Mutating a minibinder against peptide-methionine (S)-S-oxide reductase

The starting design is a 93-residue minibinder that rests its second and third helices against a eukaryotic peptide-methionine (S)-S-oxide reductase.

Target sequence: MGNELSEPTEPLNKIYPDDPIDPDTQRAAFANGCFWGTQKFFEKQFADGLKKSYVGYMGGTHESPTYNKVCNGDTGHAEVLYLEYYPSKVKYEDLCEYFWRMHDPTTLNRQGNDIGTQYRSALFYYNEDQLKIAGKVKDRIQRKINKPIVTTFEKASAFFIGEDYHQKYLENNYGGYCNHRLHW

Starting binder: GRRDGNRRYTRDEINLDLDVLKHQKTREANAALGDGAELRREKRREFSRLRDRAEAVVLRMPAEVSAAERERIMRQFARQLRRAVRRLAARLQ

Modelled complex:
């Protein structure tokens, strides 16, 4: 359910935190390794609770990121799943719980053999309530695992929509690469 | 599985295939060459340079190409990545 609504005639390649949004939805953004897996897991788990789900880039200084440039590991961007979800159907804390459940959050700047700052575990918060909720969930999850959680909490910024051919990659490409799993 | 030999491929499809191949070869190189930060950075820089070169080829091709032309592009890119890994691996000896 990527683009549910018809957009204006000029396609957007960026989404800013203060852009207009459907008042029935809220934004969330998560990074936990290769965004192909992040998108597959969240879309499967939360289904009709998500209005929009895009893979792309956030958190760096490069103003025209592409997949190849971000994979250099020097842009500062993470591979990110951007969501617009319905809070009437899905609680933000459930998104946070699932975010940690589905990856190893203890490996600095890597997820398995995906190595680099673009594969960091990061939660991008859009407001103070999200930051507070994420902090409480992190503390609870930390009690379940013996290694320190290294997830960074970063203030959400411009989200650069990834190339169309990366969207829904694992849905469109059976047997494609994914190193995410549920850890509990 | 094999693609149909009469099928046509778009620039986007080829760019995806190149990104997937580069990602796969990067993961293999990370496992094979170890975690040295300098060597890892050199791998990324060289792979990115080769991917940029491949992107330039794709940009100049017709909007759609044959399976044979797609295969030629993919084989050339794979050879370049393999040569780059071999050069870097030789420096560990």
């Amino acid at each position: 359910m990527g683009n549910e609504l018809s957009e204006p005639t000029e396609p957007l390649n960026k989404i800013y935190p203060d852009d207009p949004i459907d008042p029935d939805t809220q934004r969330a953004a998560f990074a936990n390794g290769c965004f192909w897996g992040t998108q597959k897991f969240f879309e499967k788990q939360f289904a009709d609770g998500l209005k929009k789900s895009y893979v792309g880039y956030m958190g760096g200084t490069h103003e025209s990121p592409t997949y190849n440039k971000v994979c250099n590991g020097d842009t500062g961007h993470a591979e990110v799943l951007y969501l617009e979800y319905y809070p009437s159907k899905v609680k933000y804390e459930d998104l946070c719980e699932y975010f940690w459940r589905m990856h190893d959050p203890t490996t600095l700047n890597r997820q398995g053999n995906d190595i680099g700052t673009q594969y960091r575990s990061a939660l991008f918060y859009y407001n103070e309530d999200q930051l507070k909720i994420a902090g409480k969930v992190k503390d609870r999850i930390q009690r379940k695992i013996n290694k320190p959680i290294v997830t960074t909490f970063e203030k959400a910024s411009a989200f650069f929509i990834g190339e169309d051919y990366h969207q829904k990659y694992l849905e469109n490409n059976y047997g494609g690469y994914c190193n995410h799993r549920l850890h509990w | 599985g094999r693609r149909d030999g009469n099928r046509r491929y778009t620039r986007d499809e080829i760019n995806l295939d190149l990104d997937v191949l580069k990602h796969q070869k990067t993961r293999e190189a990370n496992a094979a060459l170890g975690d040295g930060a300098e060597l890892r950075r050199e791998k990324r820089r060289e792979f990115s340079r080769l991917r940029d070169r491949a992107e330039a080829v794709v940009l100049r091709m017709p909007a759609e190409v044959s399976a044979a032309e797609r295969e030629r592009i993919m084989r050339q890119f794979a050879r370049q990545l393999r040569r780059a890994v071999r050069r870097l691996a030789a420096r560990l000896q």

On binder helix 2, Asp12, Asn15, Leu16 and Val20 cover an aromatic patch formed by target Trp36, Tyr165 and Tyr169. Further along, binder His23, Arg27 and Asn30 meet the target loop from Asn113 to Ile115, while helix 3 lies against target Asn68 and Asn72. All structures and outcomes here are a model's predictions, untested by experiment. Each round mutates the baseline, meaning the best binder so far.

Round 1 makes N15P and L16F, a large predicted loss. The original residues both lie against target Tyr165, and the variant cannot be placed reliably. Proline lacks the backbone NH that a helix needs, making it the likelier cause.

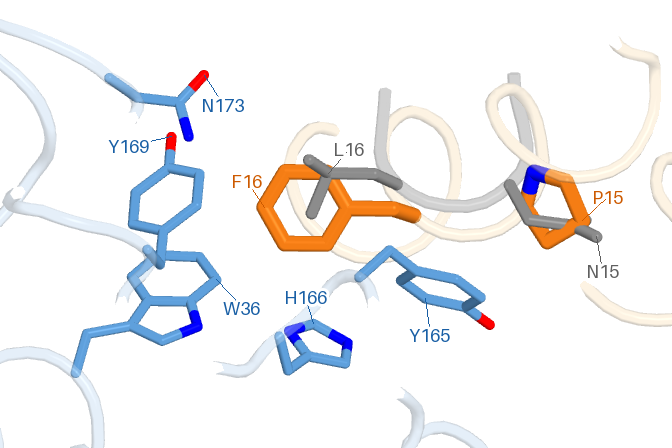
N15P and L16F overlaid on the earlier pose near target Trp36, Tyr165 and Tyr169, with old side chains gray, new ones orange and target residues blue. Each close-up shows one of several predicted models, with close polar atoms joined by dashes; the text follows the consensus of the predictions, so the two can differ.

Round 2, N15F with R27Q, is predicted to stabilize the complex. Phe15 keeps the contact with target Tyr165, plausibly offering it more nonpolar surface. Arg27 only leaned on target Asp114 and Tyr177, whereas the Gln27 amide hydrogen-bonds to both and also touches Asn113. Binder His23 gains contact with target Trp36. Either mutation could be responsible, and both join the baseline.

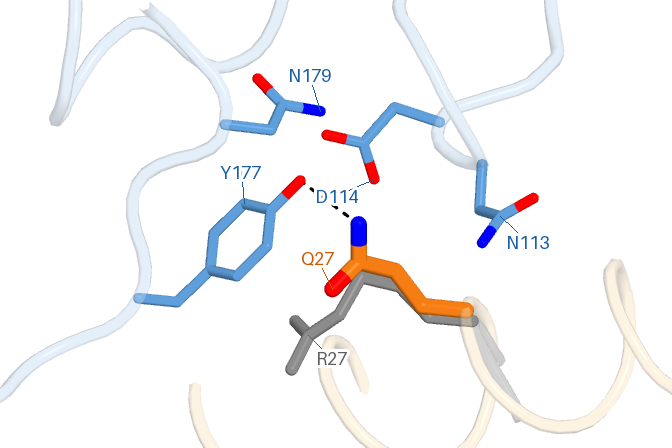
R27Q beside target Asn113, Asp114 and Tyr177.

In round 3, R44H and R51Q are predicted to be very harmful. His44 hydrogen-bonds to the target backbone at Cys71, where Arg44 reached Ile115. Gln51 nearly loses touch with target Asn68, and binder Ser48 loses its backbone hydrogen bond there. The shorter side chains may not span the gap.

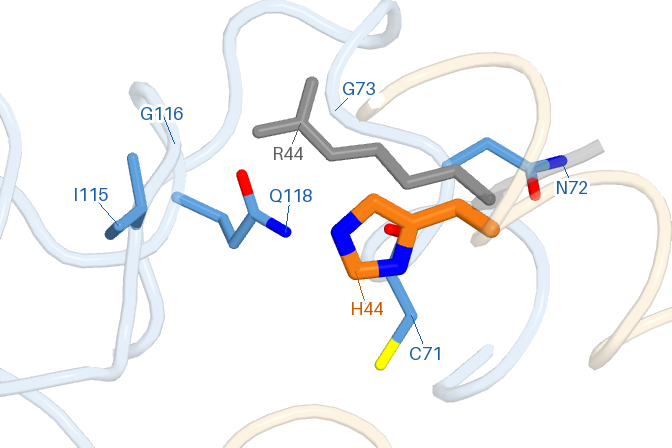
R44H among target Cys71, Asn72 and Ile115.

Round 4 pairs Q27V with N30I and is predicted to destabilize the complex severely. No dependable binding mode emerges. Nonpolar side chains cannot reproduce the hydrogen bonds from Gln27 to target Asp114 and Tyr177, or from Asn30 to the backbone of target Asn113, which may explain the loss.

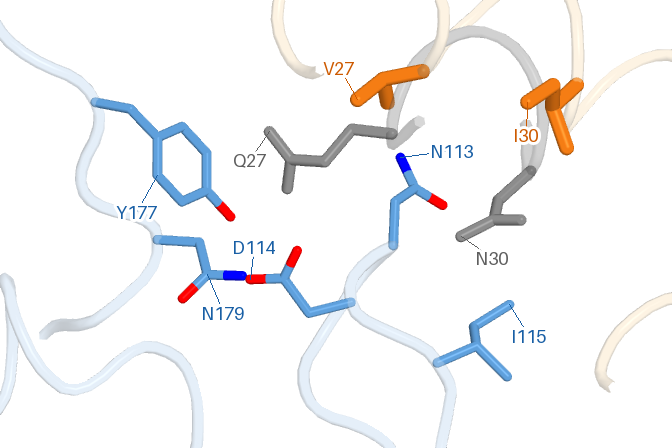
Q27V and N30I overlaid on the earlier pose near target Asn113, Asp114 and Tyr177.

Round 5 tries F15I and R51K, a predicted loss. Ile15 still meets target Tyr165 and Lys51 still meets target Asn68, so the contacts do not explain the difference.

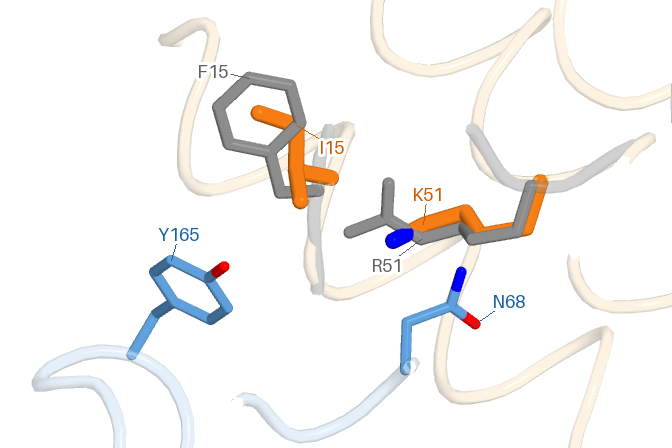
F15I and R51K with target Tyr165 and Asn68.

In round 6, L16F and K22R are predicted to be harmless, with no real gain. Phe16 adds target Trp36 and His166 to leucine's partners, Tyr165 and Tyr169. Arg22 keeps lysine's hydrogen bond to target Asn68 and also reaches Cys71. Binder Ser48 loses a hydrogen bond to target Asn68, perhaps offsetting the extra packing. The round 2 baseline stands.

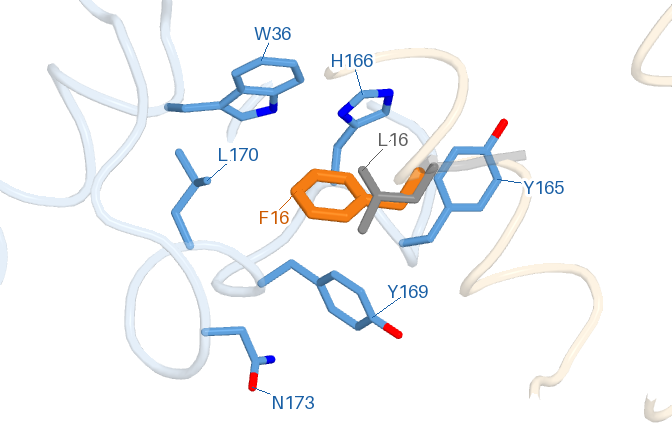
L16F among target Trp36, Tyr165, His166 and Tyr169.

Round 7 introduces D12V and K22S, predicted to be strongly harmful. Asp12 lay against target Tyr165 and Lys22 hydrogen-bonded to target Asn68, but the variant's position is uncertain. Serine may be too short to make that bond.

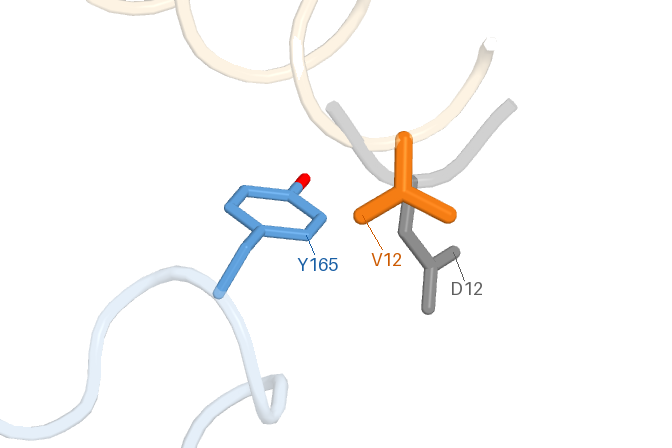
D12V next to target Tyr165.

Round 8, D12M with Q27V, gives a large predicted loss and no trustworthy placement. Valine again removes the amide that bonds to target Asp114 and Tyr177, although replacing Asp12 beside target Tyr165 may also contribute.

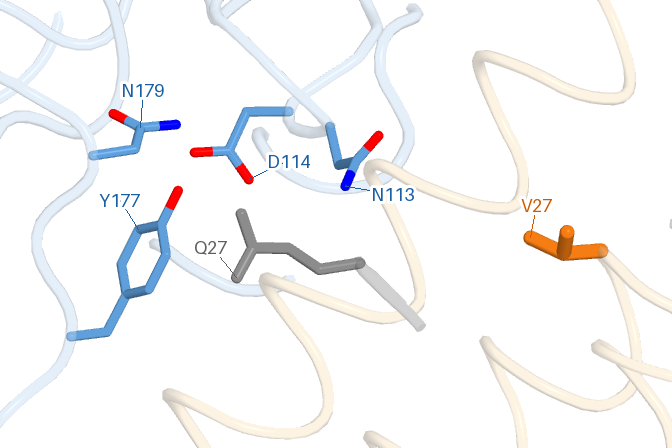
Q27V overlaid on the earlier pose near target Asp114 and Tyr177.

In round 9, F15L and D19E are predicted to destabilize the complex greatly, leaving its arrangement unresolved. Leucine removes the ring beside target Tyr165. Asp19 sat against target Tyr67 and hydrogen-bonded to His166, and glutamate, though equally charged, may be too long for that fit.

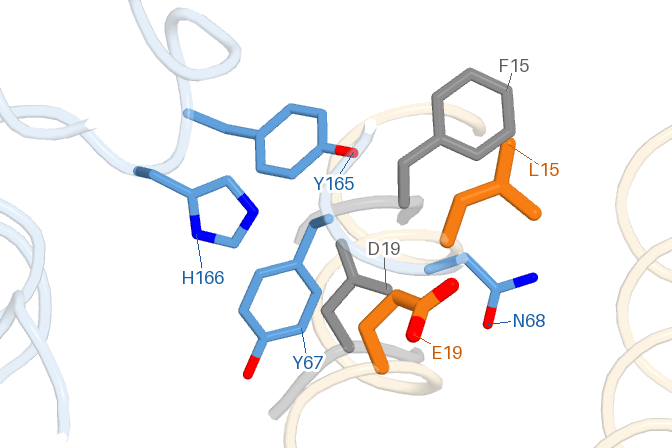
F15L and D19E near target Tyr67, Tyr165 and His166.

Round 10 makes R44K and R45K, predicted to be roughly neutral. Lys44 preserves arginine's contact with target Asn72 and its hydrogen bond to the Ile115 backbone, suggesting that either long, positive side chain serves. Arg45 only grazed target Asn72, while Lys45 forms a salt bridge with target Asp74, without net benefit. Neither mutation is kept.

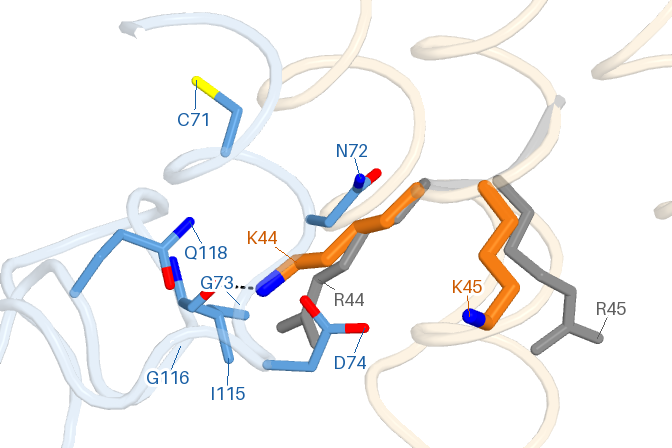
R44K and R45K near target Asn72, Asp74 and Ile115.

In round 11, A31V and A78E are predicted to be helpful. Val31, like alanine, only brushes target Asn113, and position 78 on binder helix 4 has no lasting target contact before or after. Binder Gln27 stops packing against target Asp114 but keeps the hydrogen bond. These contacts leave the gain unexplained. Both mutations enter the baseline.

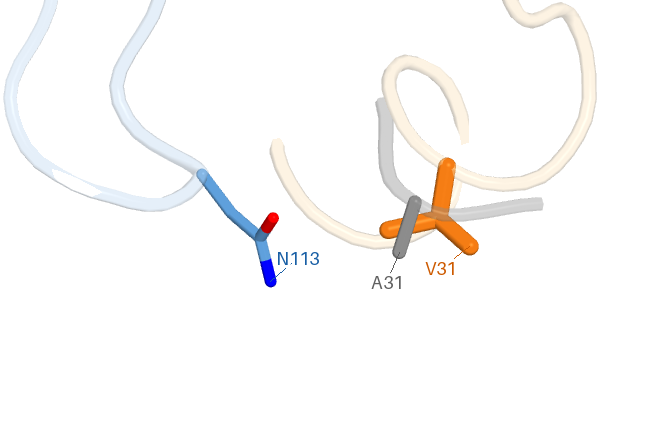
A31V beside target Asn113.

Round 12 tries R70A and R86A, a predicted loss. Neither helix 4 position engages the target steadily as arginine or alanine, yet binder Ser48 loses its hydrogen bond to target Asn72. The effect is presumably indirect, through fold or charge.

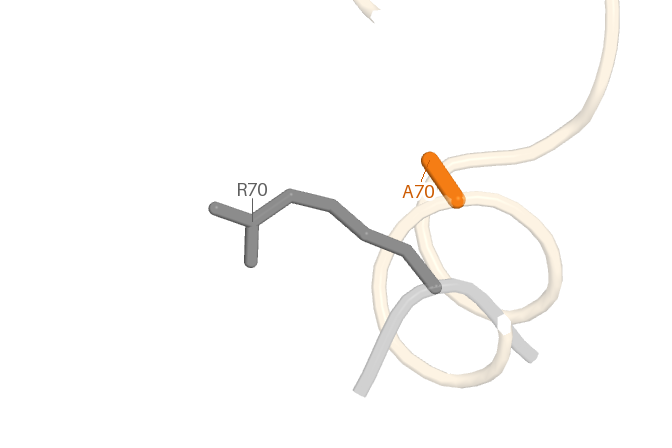
R70A, with no target residue near enough to draw.

In round 13, H23R and Q27S are predicted to be very harmful. His23 hydrogen-bonded to target Asp114 and lay against Tyr177. Arg23 makes a salt bridge with that aspartate and extends to target Cys34, Tyr67, Cys71 and Tyr119. Ser27 still bonds to target Asp114 but gives up Asn113 and Tyr177. Those losses may outweigh the new contacts, or arginine may crowd the site.

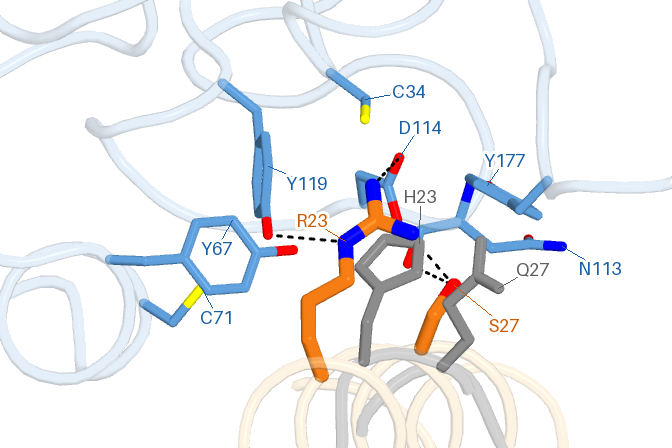
H23R and Q27S among target Cys34, Asp114, Tyr119 and Tyr177.

Round 14 combines K22R and N30L for a large predicted loss, and the model finds no convincing fit. Arg22 was tolerated beside target Asn68 in round 6, so suspicion falls on Leu30, whose side chain cannot hydrogen-bond to the backbone of target Asn113.

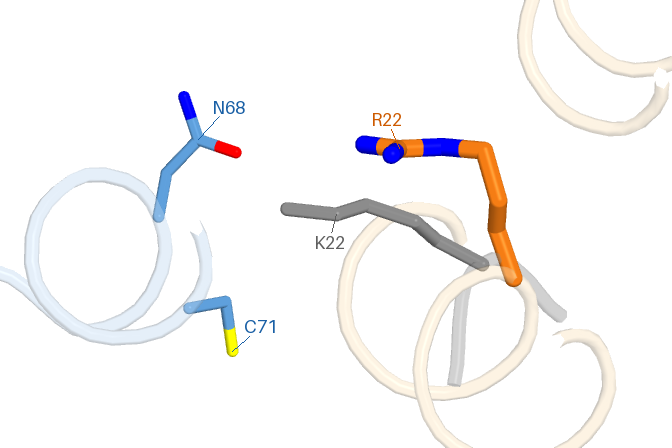
K22R near target Asn68 and Cys71.

Round 15, D12F with V31L, is predicted to destabilize the complex sharply. Asp12 rested on target Tyr165 and Val31 skimmed target Asn113. Added bulk may be the trouble, but the variant is too uncertainly placed to tell.

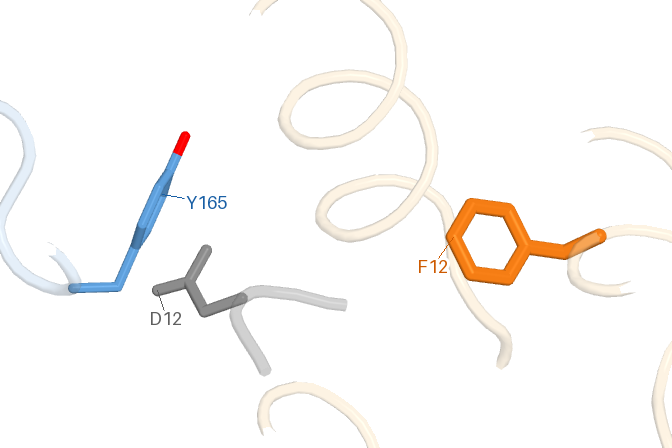
D12F overlaid on the earlier pose beside target Tyr165.

In round 16, D12E and V31A bring a steep predicted loss, with no reliable arrangement. Earlier baselines sat on the target with Ala31, which hints that lengthening Asp12 beside target Tyr165 is the greater problem.

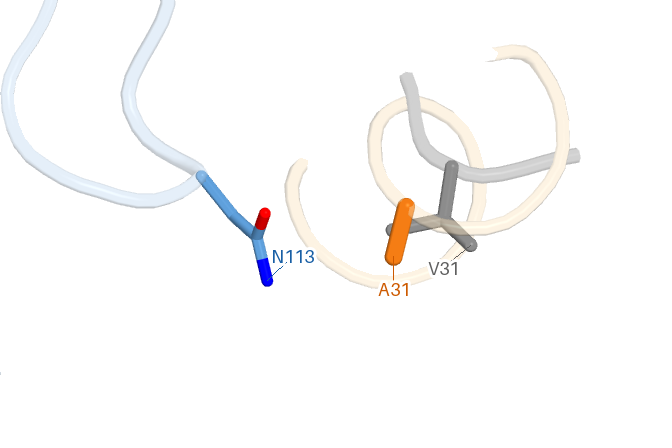
V31A next to target Asn113.

Round 17 makes F15M and Q27M, predicted to be highly harmful. The binder's placement becomes unclear. Methionine offers neither a ring for target Tyr165 nor an amide for target Asp114 and Tyr177, and either absence could matter.

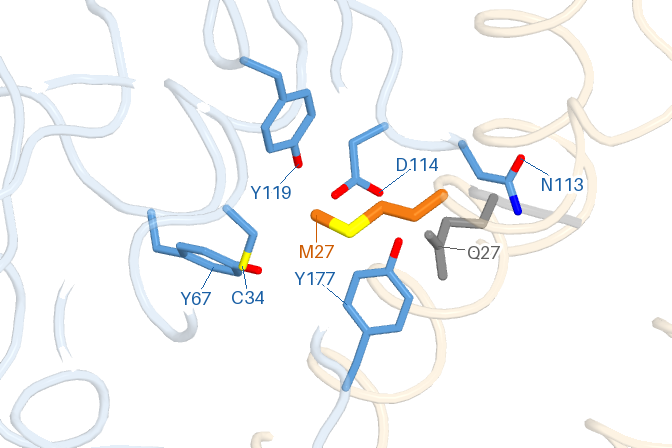
Q27M among target Asn113, Asp114 and Tyr177.

In round 18, F15E and R45K give a large predicted loss. Glu15 still touches target Tyr165 but puts a charge against its ring. In this baseline Arg45 forms a salt bridge with target Asp74, while Lys45 only grazes Asn72. Binder His23 gains contact with target Cys34, and binder Ser48 loses its hydrogen bond to target Asn72. Since R45K was tolerated in round 10, Glu15 seems the likelier cause.

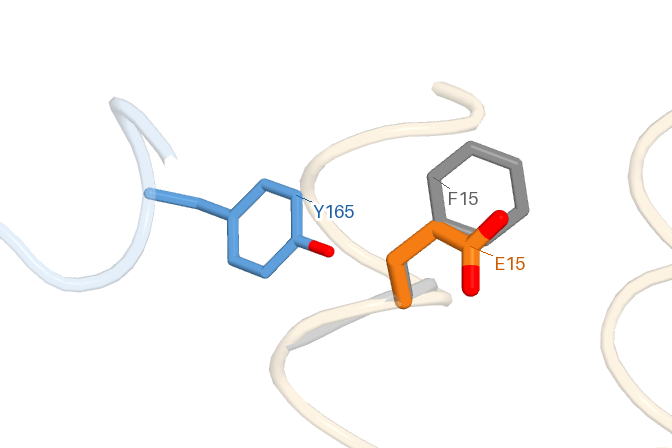
F15E beside target Tyr165.

The best design is the round 11 baseline, carrying N15F, R27Q, A31V and A78E. It is a large predicted gain over the start, with a confidently modelled interface.

Final binder: GRRDGNRRYTRDEIFLDLDVLKHQKTQEANVALGDGAELRREKRREFSRLRDRAEAVVLRMPAEVSAAERERIMRQFERQLRRAVRRLAARLQ

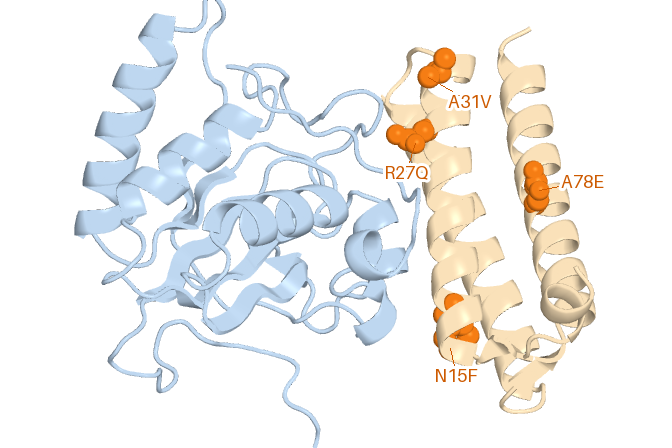
The whole final complex, with the target pale blue, the binder pale orange and side chains that differ from the start as orange spheres.

The predictions favor a binder whose helix 2 matches two kinds of surface, although paired mutations make each preference an inference. Over the target's aromatic patch they favor a ring at binder position 15 and nonpolar residues at 16 and 20, with leucine or phenylalanine acceptable at 16. Short aspartates at binder positions 12 and 19 suit target Tyr165 and His166. Against the target's Asn113 to Ile115 loop and Tyr177, they favor hydrogen bonding from binder His23, Gln27 and Asn30. Around target Asn68 and Asn72, they favor long, positive side chains at binder positions 22, 44 and 51, supported by the polar Ser48 and Asp52.

They weigh against proline within helix 2, replacing Asp12 or Phe15, nonpolar residues at 27 or 30, and shortening 44 and 51 together. Extra contacts alone do not ensure a predicted gain, and positions away from the interface can still matter.